A phenylalanine near the start of a helix, just past a cysteine and a glycine, marked the site approached by this nanobody. The target was a glutaredoxin from Alphaproteobacteria.

Target sequence: MTDIKTAIKDLITTNDVVVYMRGTPNAPRCGFSATVVEIMKRVGAPYTAVNADENHDHWEALAEINDWPTMPQIFVKGEFIGGCDILREMYQSGELEQLLHDKGVTHTHGGHDHGHGGGCCGGH

Starting nanobody: QVQLVESGGGLVQPGGSLRLSCAASGFTFSESAMNWVRQPPGKGLEWVSDIWYEDNWRTYVDSVEGRFTIIRDNDKKMVYLQMTSLKTEDTAVYYCAKDSDEPYEDPFVHEGQGTQVTVSS

Folding the sequences together gives this model.
């Protein structure tokens, strides 16, 4: 019973990025989860995915722990970041890449992609 | 009251193209992310693509990226799926859907009967 919270804590603290989602990265079951997978792909950050549809015990515990009943849920270095909407906003503002950088998480510096015509901005 | 009516399916050969249409009503279309999902023979629903309502952010399942394009027209309350380079594994009933955030349940609200796409030699 209390073992599930320990298992969750172990998972999110021993992996740099953990994404709880509907379905799997190759077969997301909702657009929210698919968006998170796409964001992680664009920033080039490796992550551990947990299929919440096959891990209802994790889902129920996380809903309680985070007061957040829906999927996806994203963790970086053991810290709950939020769901799809928050992650998308952080990606679009550049805050997600800054967070990953600040926490020492491996990622490609591809940034927020906003098209194919312009050069990269001058900001650093 | 949500109504989603899909059309445009058919039988095509591998490598062919189709454009699916979805007419939507009964909800605030311009404030809803819209999706295409599909059900291959003997399998459950698979998410295919979505399009956001304000900035037209689009995502695709890996197997269709580069081949399918999701399009929305807020004035007409329409969603389209332009499919090219079709493969036999794309054979499925296709549904358009709006997102549902109900935990543990079907992640999509889809009210239509879908449209059959069959890719076969």

All structures and effects on binding were computed predictions, not measurements. Numbering runs sequentially along each chain and follows no antibody scheme.

## Step 1: Trp57Tyr

Built from the starting design, the Trp57Tyr variant was predicted to be the weaker binder. Binder Trp57, in the CDR2 region, had rested against the target's helical residues Ile39, Arg42, Tyr91 and Gln92. The variant could not be placed reliably, perhaps because a smaller ring covered that surface poorly.

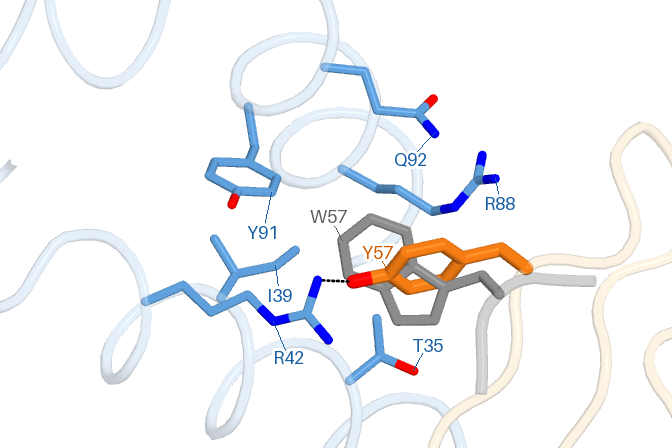
Trp57Tyr is shown with the old side chain in gray, the new one in orange, and target residues including Ile39, Arg42 and Tyr91 in blue. These views use one predicted model apiece and draw its polar contacts as dashes; the discussion ignores those that don't recur across predictions.

## Step 2: Arg58Tyr and Tyr104Val

The predicted effect of Arg58Tyr with Tyr104Val, judged against the working design, was reduced binding. Binder position 58 went from grazing target Arg42 to forming a backbone hydrogen bond with it. In CDR3, Val104 lost the tyrosine's packing against target Trp59 and Glu60. The pose also shifted, and neither change could be blamed alone.

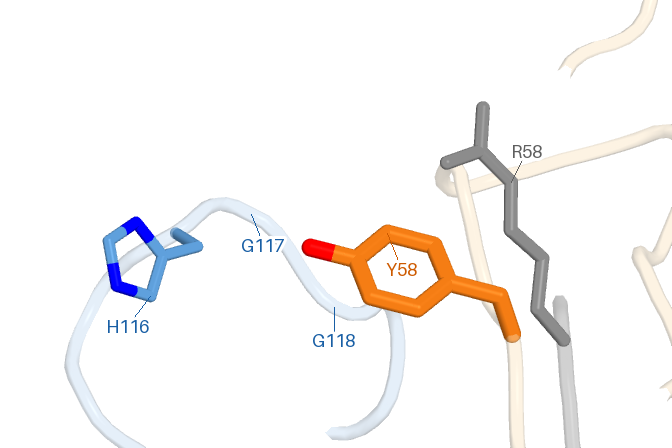
Arg58Tyr is shown with target His116, Gly117 and Gly118.

## Step 3: Asn35Leu and Thr59Tyr

Put simply, Asn35Leu with Thr59Tyr was expected to make the nanobody stick far less tightly. Binder Asn35 had brushed target Gly31, and binder Thr59 had lain against target Glu38. No dependable pose emerged, so crowding by the larger tyrosine remained only a guess.

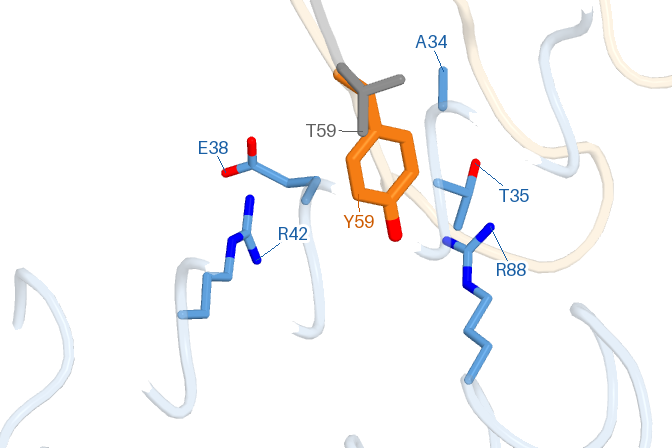
Thr59Tyr is shown with target Ala34, Thr35 and Glu38.

## Step 4: Asp55Ser and Asp101Asn

For Asp55Ser with Asp101Asn, the computed consequence for complex formation was essentially no difference. Binder position 55 gave up a salt bridge to target Arg88 and a hydrogen bond to target Gln92. Meanwhile, binder position 101 went from skimming target Thr70 to lying against target Phe32, and binder Trp52 reached target Cys84. Gains may have offset losses, and the starting design stayed in place.

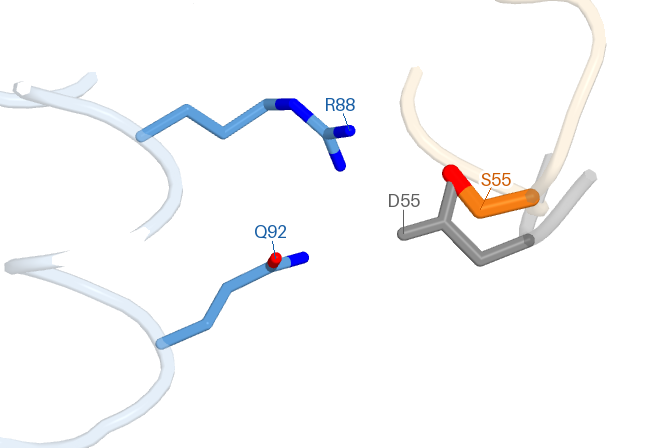
Asp55Ser is shown with target Arg88 and Gln92.

## Step 5: Trp57Tyr and Tyr104Gly

With Trp57Tyr and Tyr104Gly, predicted engagement with the target faded sharply. The original rings had covered separate target patches, one around Ile39 and Tyr91, the other at Trp59 and Glu60. Shrinking both plausibly weakened two anchors at once, although the new arrangement was too uncertain to read.

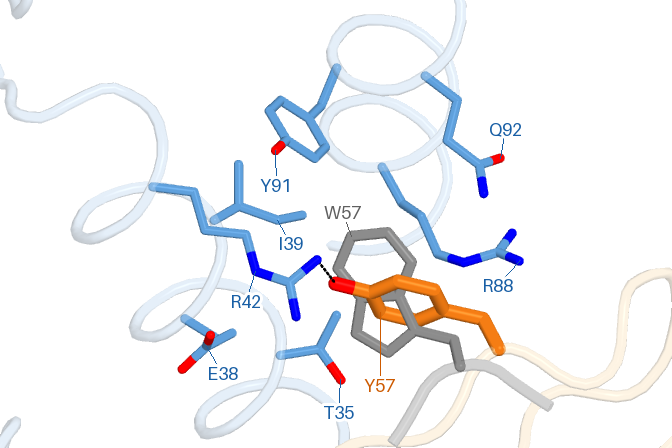
Trp57Tyr is shown with target Glu38, Ile39, Arg42 and Tyr91.

## Step 6: Trp57Gln and Tyr104Phe

The computed verdict on Trp57Gln with Tyr104Phe was detrimental. The same two patches were involved, and again no trustworthy pose resulted. Phenylalanine kept an aromatic ring whereas glutamine did not, making binder position 57 the likelier cause, though this pair could not prove it.

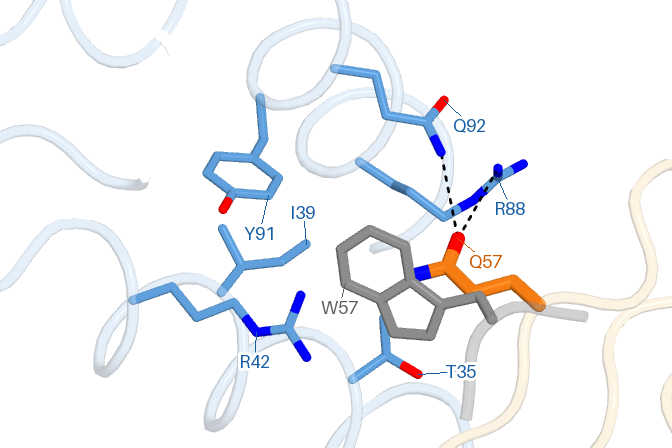
Trp57Gln is shown with target Ile39, Arg42, Tyr91 and Gln92.

## Step 7: Trp52His and Asp99Asn

The variant carrying Trp52His and Asp99Asn was predicted to be a far stronger binder than the working design. Binder position 52 still lay against target Arg88, and binder position 99 against target Phe32, while binder Thr59 gained packing with target Thr35. A smaller ring may have let CDR2 settle closer, and a neutral amide may have suited the phenylalanine better than a charge. Both changes entered the working design.

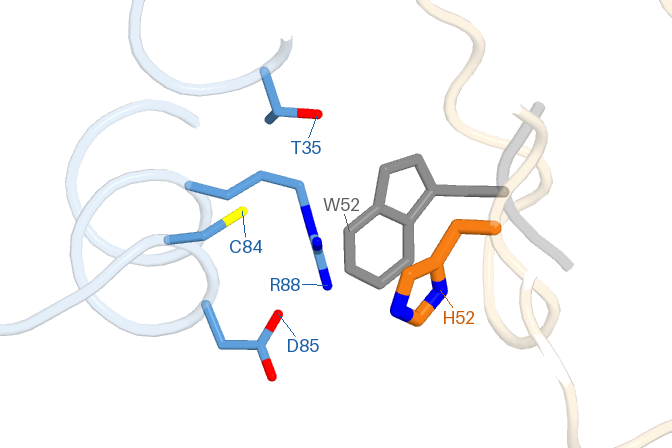
Trp52His is shown with target Thr35, Cys84, Asp85 and Arg88.

## Step 8: Asp101Glu and Pro103Met

The modelled effect of Asp101Glu with Pro103Met was a reduction in binding. Binder Pro103 had contacted target Trp59 and Pro69, but methionine kept only the former. Binder position 101, previously without a steady partner, just reached target Thr70. Despite new contacts elsewhere, binder Glu54 came near target Glu89, so charge repulsion or the loss of proline's rigidity may have contributed.

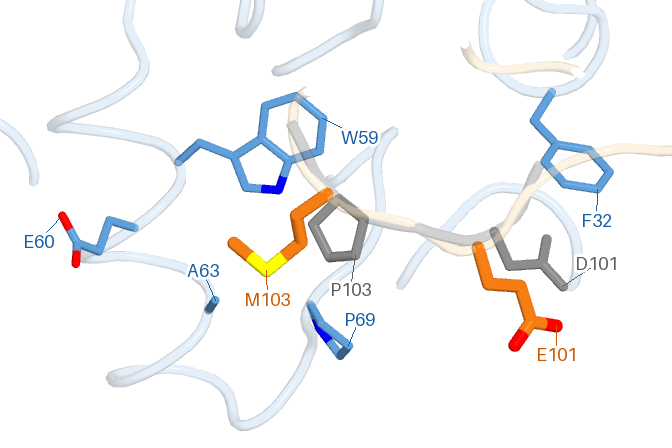
Pro103Met and Asp101Glu are shown with target Phe32, Trp59 and Pro69.

## Step 9: Asp50Thr

Asp50Thr was predicted to make the nanobody stick more tightly, and it joined the working design. Both side chains sat against target Gly31. With threonine, binder Ala33 and His52 reached target Phe32, and the histidine hydrogen-bonded to target Thr35, although binder Trp47 lost target Arg29. Removing a charge from this close-fitting spot probably made it cheaper to bury.

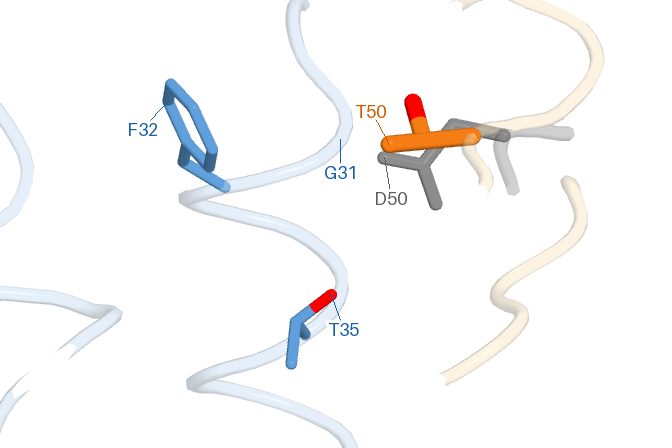
Asp50Thr is shown with target Gly31, Phe32 and Thr35.

## Step 10: His52Trp and Trp57Tyr

For His52Trp with Trp57Tyr, the computed consequence was a large loss in binding. Binder Trp52 touched more of the target but lacked histidine's hydrogen bonds to target Thr35 and Arg88. Binder Tyr57 kept only those same two residues from tryptophan's broad footprint and lost a hydrogen bond to target Glu38. A new salt bridge from binder Glu54 to target Arg88 apparently could not compensate.

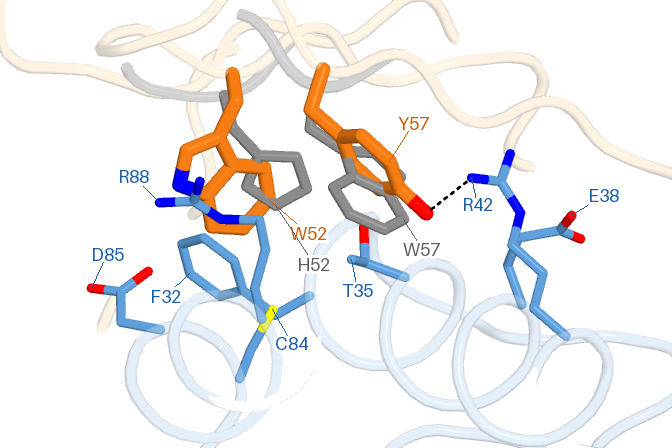
Trp57Tyr and His52Trp are shown with target Phe32, Thr35, Glu38 and Arg88.

## Step 11: Trp57Lys and Asn99Tyr

With Trp57Lys and Asn99Tyr, expected engagement fell steeply. Binder Trp57 had spanned two target helices and binder Asn99 had met target Phe32, but the variant had no credible placement. Lysine may have been repelled by target Arg42 and Arg88, and the tyrosine's share was unknown.

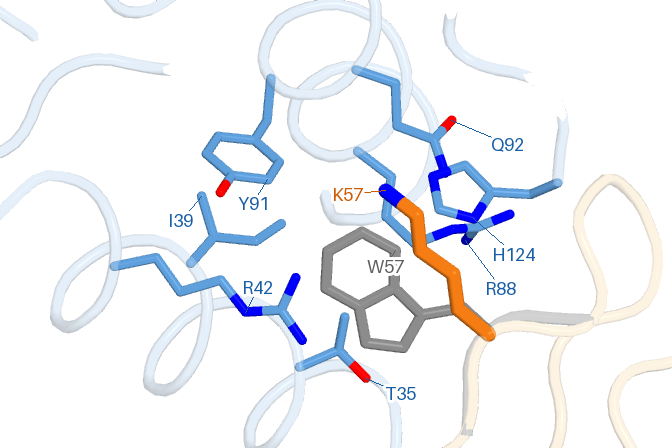
Trp57Lys is overlaid on the earlier design's pose, with target Ile39, Arg42, Arg88 and Tyr91.

## Step 12: His52Asp

The predicted verdict on His52Asp was strongly detrimental. Aspartate formed a salt bridge with target Arg88 but gave up histidine's contacts with target Phe32 and Thr35. Binder Trp57 also lost its hold on target Glu38. Complementary charge seemed a poor substitute for a ring that both packed and hydrogen-bonded.

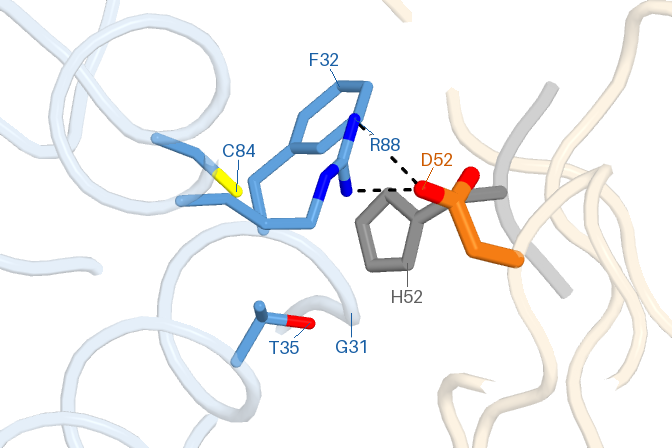
His52Asp is shown with target Phe32, Thr35 and Arg88.

## Step 13: His52Trp

Built from the working design, His52Trp alone gave a far weaker predicted binder. Tryptophan added contact with target Cys84 and Asp85 but forfeited the hydrogen bonds to target Thr35 and Arg88. Binder Trp57 and Thr59 also lost theirs to target Glu38. This reversal isolated the value of histidine in this background, suggesting that polar fit mattered more than bulk.

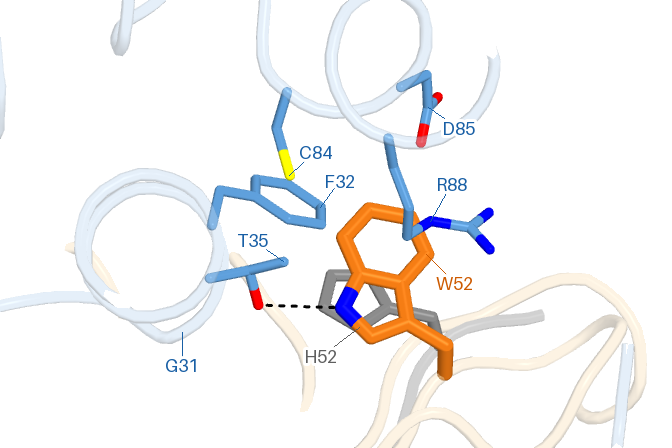
His52Trp is shown with target Thr35, Cys84, Asp85 and Arg88.

## Step 14: Arg58Met and Asn99Leu

Judged against the working design, Arg58Met with Asn99Leu reduced predicted binding. Binder position 58 stayed marginal beside target Glu38, while binder Leu99 kept target Phe32 and added Gly31. Some contacts appeared along CDR3, but binder Ala33, Trp47 and His52 lost packing with target Phe32, Cys30 and Thr35, respectively. The pair may have disturbed the central fit.

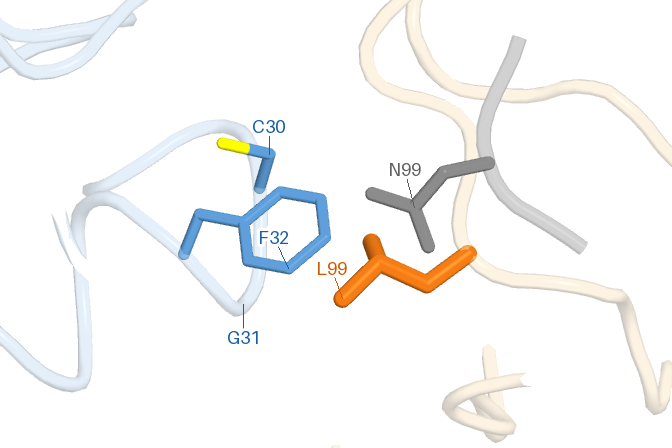
Asn99Leu is shown with target Cys30, Gly31 and Phe32.

## Step 15: Pro103Gly and Tyr104Pro

Pro103Gly with Tyr104Pro was expected to loosen the nanobody's grip. Binder Gly103 only skimmed target Trp59, where proline had packed. Binder Pro104 kept target His56 and Trp59 and gained a backbone hydrogen bond to target Arg22, but lost target Glu60. Less side-chain surface and altered loop flexibility were plausible causes.

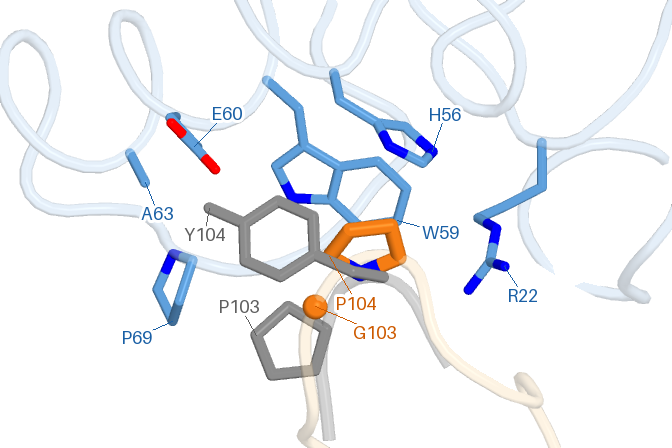
Tyr104Pro and Pro103Gly are shown with target Arg22, His56, Trp59 and Glu60.

## Step 16: Trp57Gln

The computed consequence of Trp57Gln alone was a large loss in complex formation. Glutamine offered only a hydrogen bond to target Arg88 in place of tryptophan's extensive packing, and binder Thr59 lost its contacts with target Ala34 and Glu38. The indole thus appeared to support its neighbour as well as cover the helices.

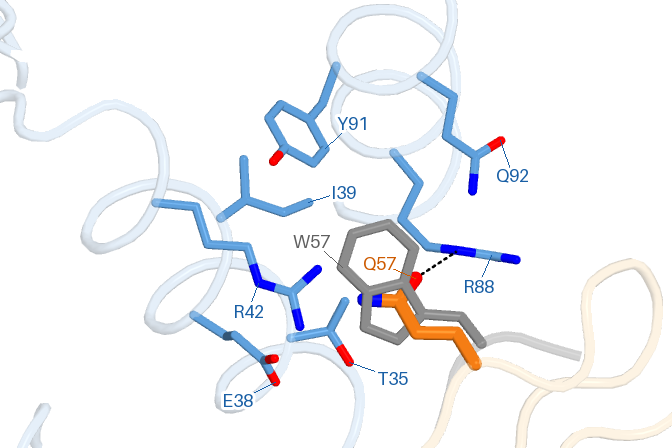
Trp57Gln is shown with target Glu38, Ile39, Arg88 and Tyr91.

## What the target wants

The best design came from step 9 and carried Asp50Thr, Trp52His and Asp99Asn. It was predicted to bind far better than the start, with a confidently modelled interface.

Final nanobody: QVQLVESGGGLVQPGGSLRLSCAASGFTFSESAMNWVRQPPGKGLEWVSTIHYEDNWRTYVDSVEGRFTIIRDNDKKMVYLQMTSLKTEDTAVYYCAKNSDEPYEDPFVHEGQGTQVTVSS

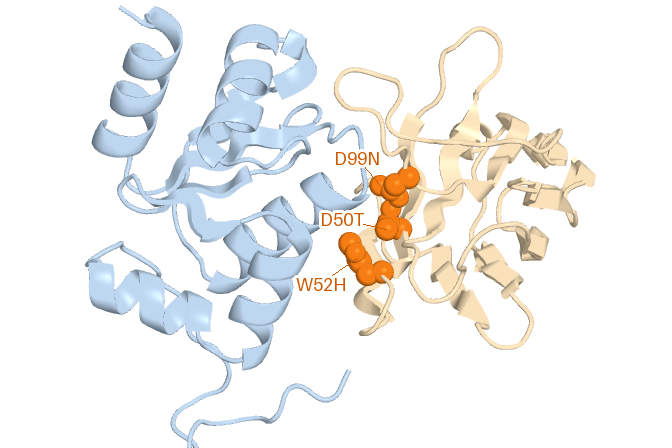
The whole final complex is shown with the target pale blue, the binder pale orange, and the side chains from Asp50Thr, Trp52His and Asp99Asn as orange spheres.

The predictions favored tryptophan at binder position 57, spread across the target helices bearing Ile39 and Tyr91, and histidine at binder position 52, hydrogen-bonded to target Thr35 and Arg88. Against target Gly31, they preferred neutral threonine to aspartate at binder position 50.

Other preferences rested on paired changes and were less certain: binder Asn99 against target Phe32, a small polar binder Thr59 beside target Thr35 and Glu38, and binder Pro103 and Tyr104 over target Trp59. Binder Trp47, Glu105, Pro107 and Phe108 covered target Arg22 and the Cys30 loop but were never varied.

The predictions argued against shrinking binder Trp57, placing tryptophan or aspartate at binder position 52, and trading the central packing and hydrogen bonds for an extra salt bridge.